Biochemist: The target is a Vibrio superfamily II DNA and RNA helicase, possibly one domain of it.

Target sequence: MHFNTTYDSTPANLAHHLMSDNSFSLLAKASAAPKWVLFTAQTELPERDYFVKHHVECEKVVQLKPSNQHNEMEVVIRALTNGNASAVVASDNFDANAKAQLLSLAERSNCCLIFTGTTKALLH

Starting nanobody, numbered sequentially: QVQLQESGGGLVQAGGSLRLSCAASGSISRILSMGWYRQAPGKEREFVATIFSGGSTNYADSVKGRFTISRDNAKNTVYLQMNSLKPEDTAVYYCAVLGLVEDSYGEAEEYWGQGTQVTVSS

This is the structural model for those sequences.
């Protein structure tokens, strides 16, 4: 499978291209903890088979439904601070200052935070 | 659908105790976590405590050692035992539940109660 040439041209689930092998490895480690691997509503959730391939415990992976009351940043802050998650996967729709603040919070919360882009490859 | 009913709030003097309860009812296929948040007037809602389906717990630093979260699995009810209460604990306390959505792989929804007032007077 090659990368999708444009992210606006396909409805297919190509979300596994948005995450590196390193990201999947981090999620595998996170999924071993007695906590959740949370995907925000704004992210594209990879198919189950790709989690299994990378040894992620799929039973720990959940994607939140959209919130009518809270924006994505508020959802991420809440997930990091309430201890619900060993990992949070959020969209890349934050400016650099916001990302730095969220990453600092994740480190203090002992939680893995990963930003994922569109099907256009902005992964690592 | 999931409905959350908080109870146990009220007025108490500093140093006192209260026990909050939150019962979850409705079409609940699997509860992933239950927890408590609070919001004082003019402030942001803040995390208080959470308990995971496997029994592990997490607390905000401001309440560690004073508050204890627990769950009755048979009743889908979460409790918050609040001891050594201080005026700064005055807030509306909200129950929150993270649960799996039926017939959806991996999709979860966060449900919120209506809140219960806790007032700690000096």

Structural biologist: All structures and outcomes here are computed, and none has been confirmed by experiment.

Biochemist: Does changing the nanobody with S33I and E110M improve its fit to the target?

Structural biologist: No, predicted binding is far worse. S33 in CDR1 hydrogen-bonds to target N84, and E110 in CDR3 forms a salt bridge with target R78. The hydrophobic replacements can supply neither interaction, and the variant cannot be placed reliably. Either loss could be responsible.

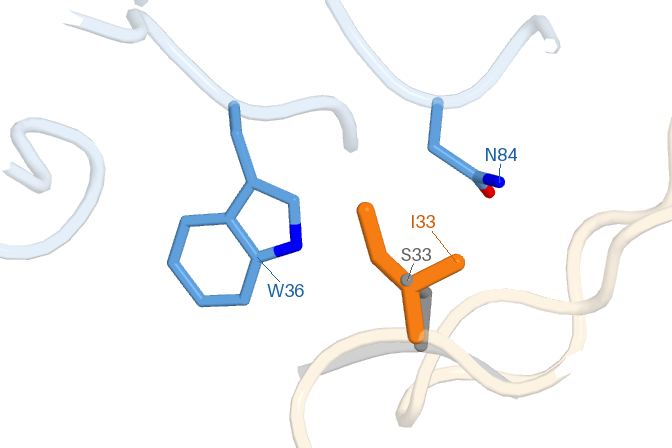
S33I near target W36 and N84, with the old side chain gray, the new one orange and target residues blue. Each close-up shows one of several predicted models, with close polar atoms joined by dashes; the text follows the consensus of the predictions, so the two can differ.

Biochemist: How would you characterise F52G with E107Y?

Structural biologist: Unfavourable: modelled binding suffers. F52 in CDR2 rests against target K35, W36 and N84, while E107 in CDR3 lies against target K65. Glycine removes the ring, perhaps leaving a gap, but no dependable pose emerges and the tyrosine may also contribute.

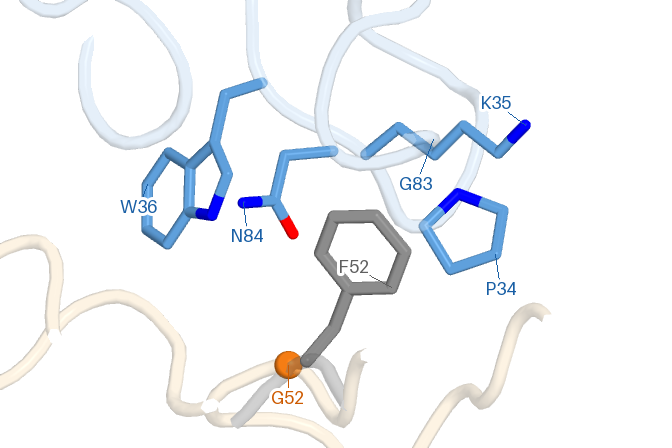
F52G beside target P34, K35, W36 and N84.

Biochemist: True or false: A108L changes binding very little.

Structural biologist: False; predicted binding deteriorates. A108 in CDR3 touches target V62 and makes backbone hydrogen bonds with target Q63 and K65. With leucine, the pose becomes uncertain. Backbones paired this closely probably leave little room for a larger side chain.

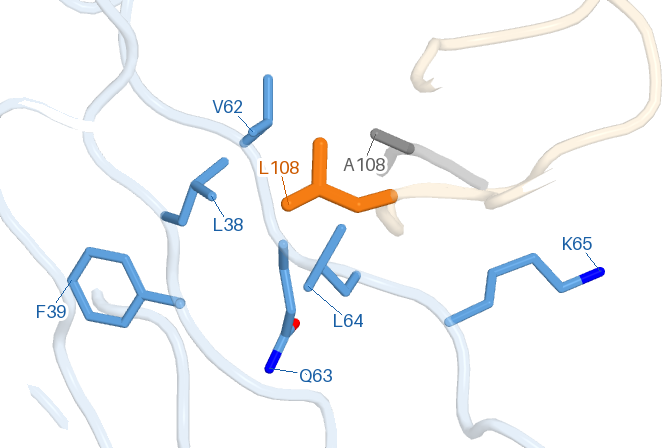
A108L laid onto the earlier pose, near target V62, Q63 and K65.

Biochemist: Does F52R with E107L improve the interface?

Structural biologist: Yes, predicted binding improves greatly, making this the best design so far. Like the phenylalanine, R52 contacts target K35 and N84, but it adds hydrogen bonds to the target backbone at P34 and G83. These plausibly outweigh the like charge of nearby K35. L107 keeps the glutamate's contact with target K65. Nanobody T50 gains contact with target N84, while A108 loses target V62. Neither change can be credited alone.

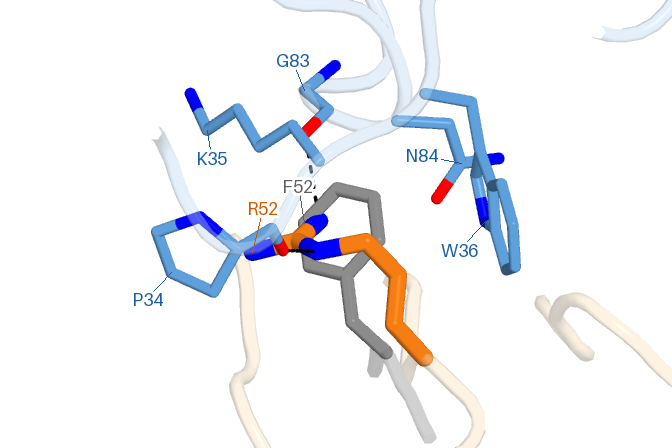
F52R among target P34, K35, G83 and N84.

Biochemist: What is the effect of adding R30W and L107F?

Structural biologist: Strongly unfavourable: computed binding falls sharply, with no reliable pose. R30 in CDR1 has no consistent target contact, and L107 lies against target K65. An aromatic ring may fit poorly there, or tryptophan may disturb CDR1; the contacts cannot tell us which.

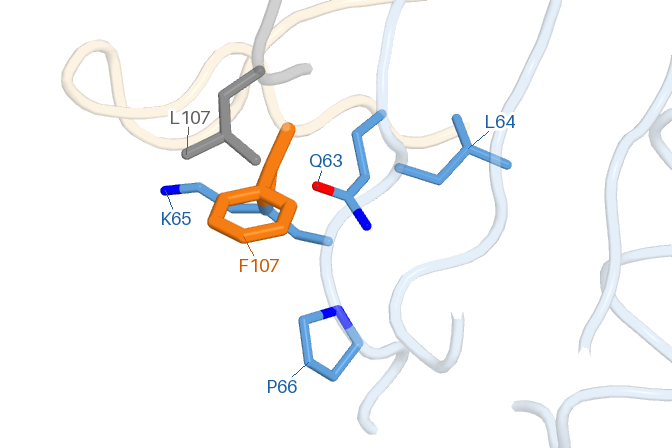
L107F near target Q63, L64, K65 and P66.

Biochemist: True or false: against the best design so far, R52F with L107D makes little difference.

Structural biologist: False; expected binding is far weaker, and the placement is uncertain. Phenylalanine cannot donate R52's hydrogen bonds to target P34 and G83. Aspartate offers less surface than leucine against target K65, and its complementary charge does not rescue the pair.

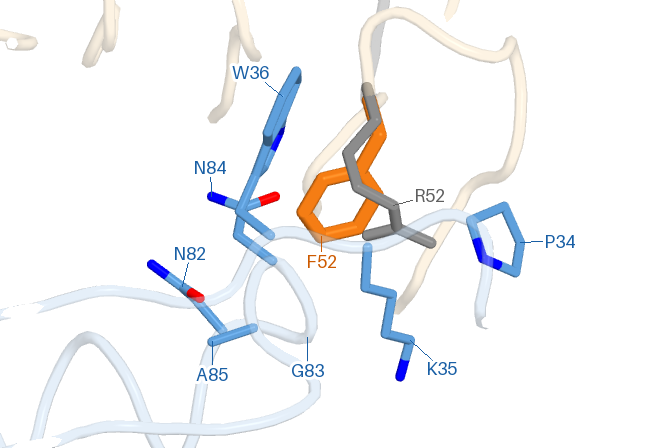
R52F laid onto the earlier pose, near target P34, K35, G83 and N84.

Biochemist: Does G106R improve complementarity?

Structural biologist: Yes, modelled binding improves, and the change is carried forward. This CDR3 position makes the same backbone hydrogen bond to target Q63 before and after, while nanobody R52 gains a hydrogen bond to target N84. Replacing a flexible glycine may steady the loop.

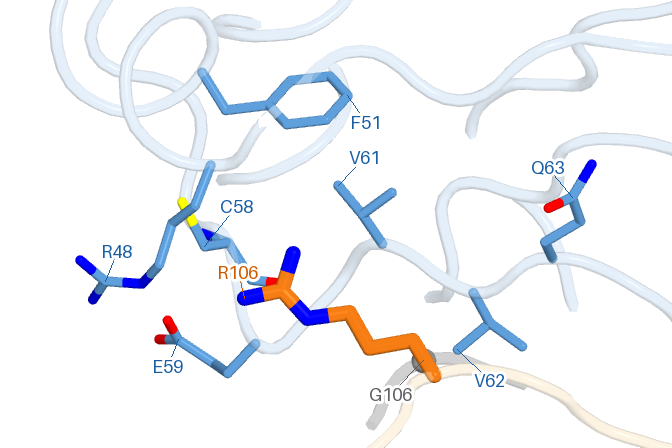
G106R near target R48, E59, V61 and Q63.

Biochemist: Characterise the effect of S56F with N58S.

Structural biologist: Favourable: predicted binding improves, and both CDR2 changes are kept. S56 hydrogen-bonds to the backbone of target P34, whereas F56 packs against that proline, a good partner for an aromatic ring. N58 rests on target G83, while the shorter serine only grazes N82 and G83.

Elsewhere, nanobody Y37 and A108 gain packing on target N82 and V62, respectively. Nanobody T50 loses its contact with target N84, and R52 loses a hydrogen bond to N84 and packing on target W36. The new ring may explain the gain, but this step does not isolate it.

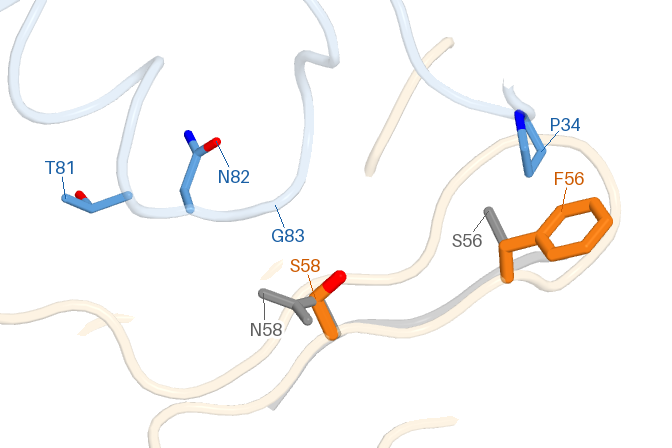
S56F and N58S beside target P34, N82 and G83.

Biochemist: True or false: S58T with E109D leaves binding much as it is.

Structural biologist: True, as predicted, so neither is adopted. D109 in CDR3 preserves the glutamate's packing and salt bridge with target K65, suggesting that either acid serves. T58 sits more fully on target G83 than serine does. Nanobody T50 gains packing on target N82, while A108 loses target V62.

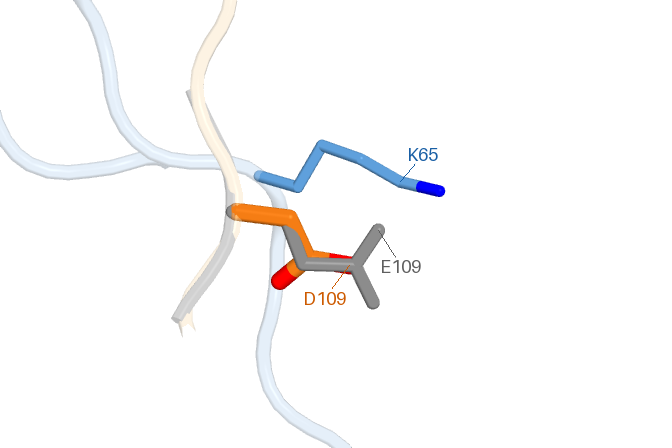
E109D beside target K65.

Biochemist: Does R52Q with A108D give a better fit?

Structural biologist: No, computed binding is far worse, and the nanobody sits differently. Position 52 leaves target P34, K35, G83 and N84 for M73, N93 and D95. Position 108 trades its backbone bonds and target V62 contact for target I77. A charge beside valine and the loss of arginine could each disfavour the earlier pose.

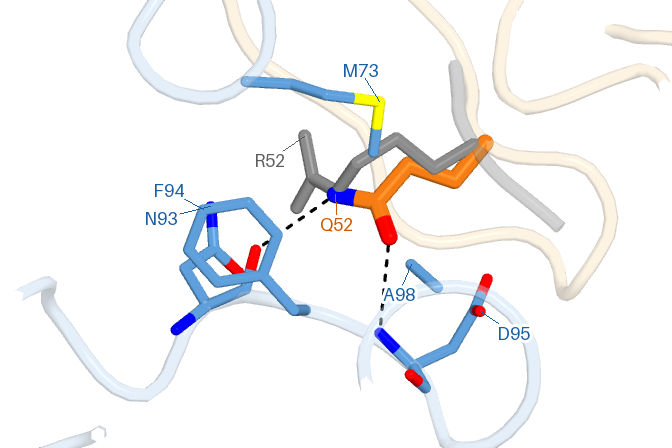
R52Q near target M73, N93 and D95, with the old binder laid onto the new pose.

Biochemist: What effect do R106G and E110L have?

Structural biologist: Very unfavourable: predicted binding drops steeply, leaving no trustworthy pose. In the best design so far, R106 touches target L45, and E110 packs and pairs with target R78. Leucine cannot form that salt bridge, and glycine may loosen the loop as well.

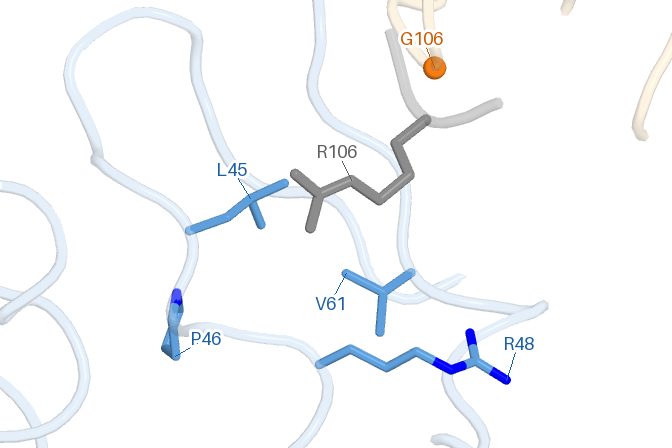
R106G near target L45, P46, R48 and V61.

Biochemist: True or false: R106S hardly alters binding.

Structural biologist: True; modelled binding is about the same, and R106 stays. Serine keeps the backbone bond to target Q63 but loses target L45, and nanobody A108 loses target V62. Arginine's earlier benefit may therefore come more from replacing glycine than from its charge or length.

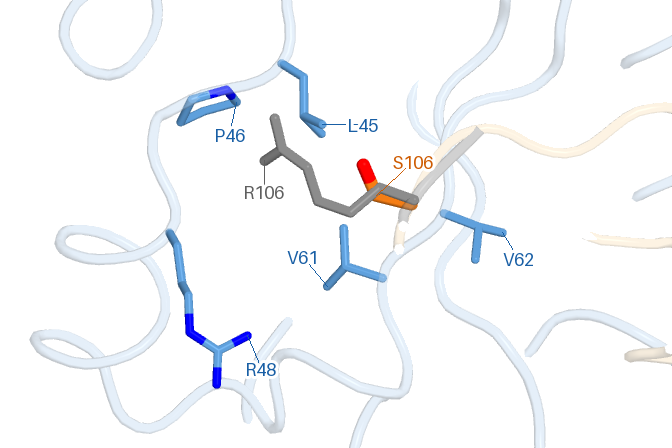
R106S near target L45, R48, V61 and V62.

Biochemist: Do S53W and E110S improve the interface?

Structural biologist: No, expected binding worsens. S53 in CDR2 only brushes target W36, whereas tryptophan packs against it. However, S110 loses the glutamate's salt bridge and packing with target R78, and nanobody A108 loses target V62. These losses probably outweigh the added aromatic contact.

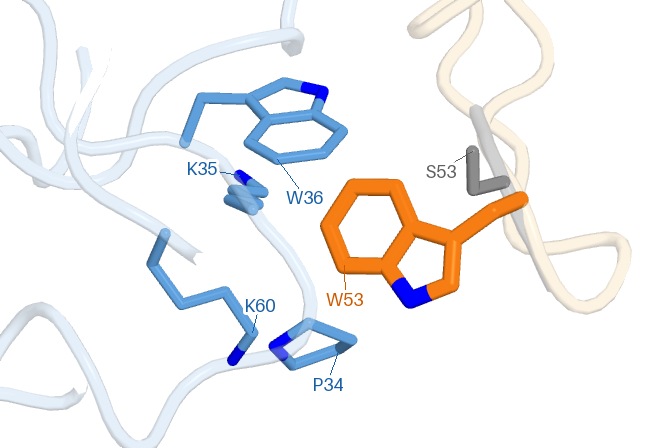
S53W near target P34, K35, W36 and K60.

Biochemist: How would you describe the effect of S33A with T50V?

Structural biologist: Unfavourable: predicted binding weakens. Nanobody S33 hydrogen-bonds to target N84, and T50 in CDR2 to the backbone of target N82. With both hydroxyls gone, A33 scarcely reaches N84 and V50 rests on target G83. Similar size seems a poor substitute for hydrogen bonding on this polar patch.

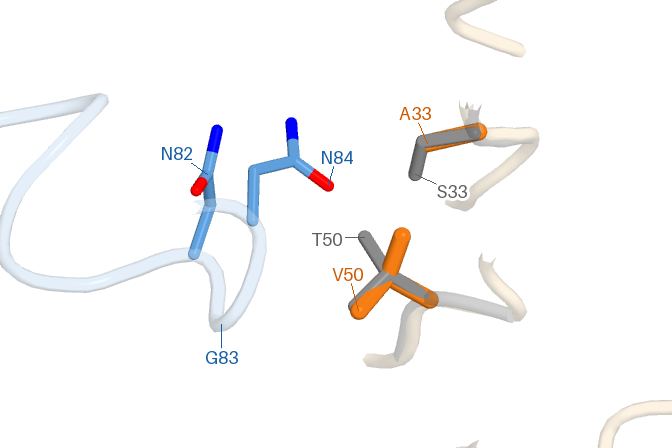
S33A and T50V beside target N82, G83 and N84.

Biochemist: True or false: S53F with R106L has little effect.

Structural biologist: False; computed binding deteriorates. F53 makes fuller contact with target W36 than serine does, and L106 retains both the packing on target L45 and the backbone bond to target Q63. The contacts do not explain the decline.

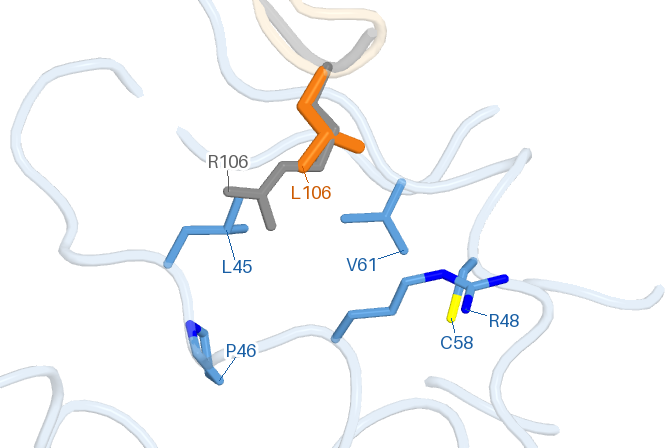
R106L near target L45, P46, R48 and V61.

Biochemist: Which design is best overall?

Structural biologist: The one carrying F52R, S56F, N58S, G106R and E107L. Its interface is modelled with confidence, and it is predicted to bind far better than the starting nanobody.

Its sequence: QVQLQESGGGLVQAGGSLRLSCAASGSISRILSMGWYRQAPGKEREFVATIRSGGFTSYADSVKGRFTISRDNAKNTVYLQMNSLKPEDTAVYYCAVLGLVEDSYRLAEEYWGQGTQVTVSS

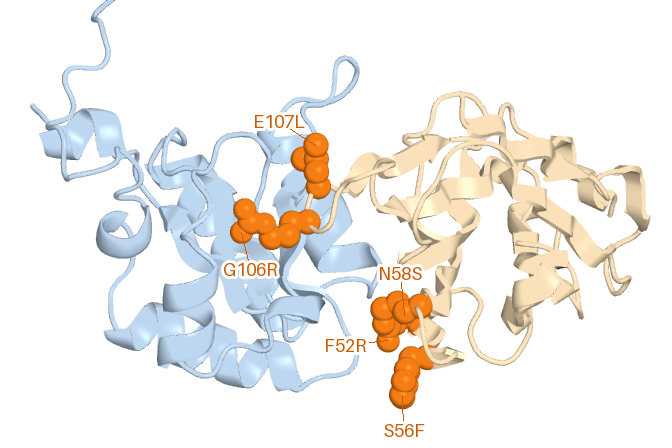
The whole final complex, with the target pale blue, the binder pale orange and side chains that differ from the start as orange spheres.

Biochemist: What does this target want from a binder?

Structural biologist: The predictions favour hydrogen-bonding partners for target N82, G83, N84 and P34: small hydroxyl residues at nanobody positions 33 and 50, and arginine at 52. An aromatic ring at 56 appears to suit target P34. Nanobody L32 covers target W36 and V62, while framework Y37, F47 and W112 supply aromatic surface around target R78 and N82.

In CDR3, they favour backbone pairing with target Q63 and K65, with arginine or serine rather than glycine at 106, leucine at 107 and a small alanine at 108. Either acid at 109 pairs with target K65, and glutamate at 110 with target R78.

They argue against bulk at 108. From paired changes, and so less certainly, they also discourage charge at 108, aromatics at 53 or 107, and removing the arginine at 52, the acid at 110 or the hydroxyls at 33 and 50.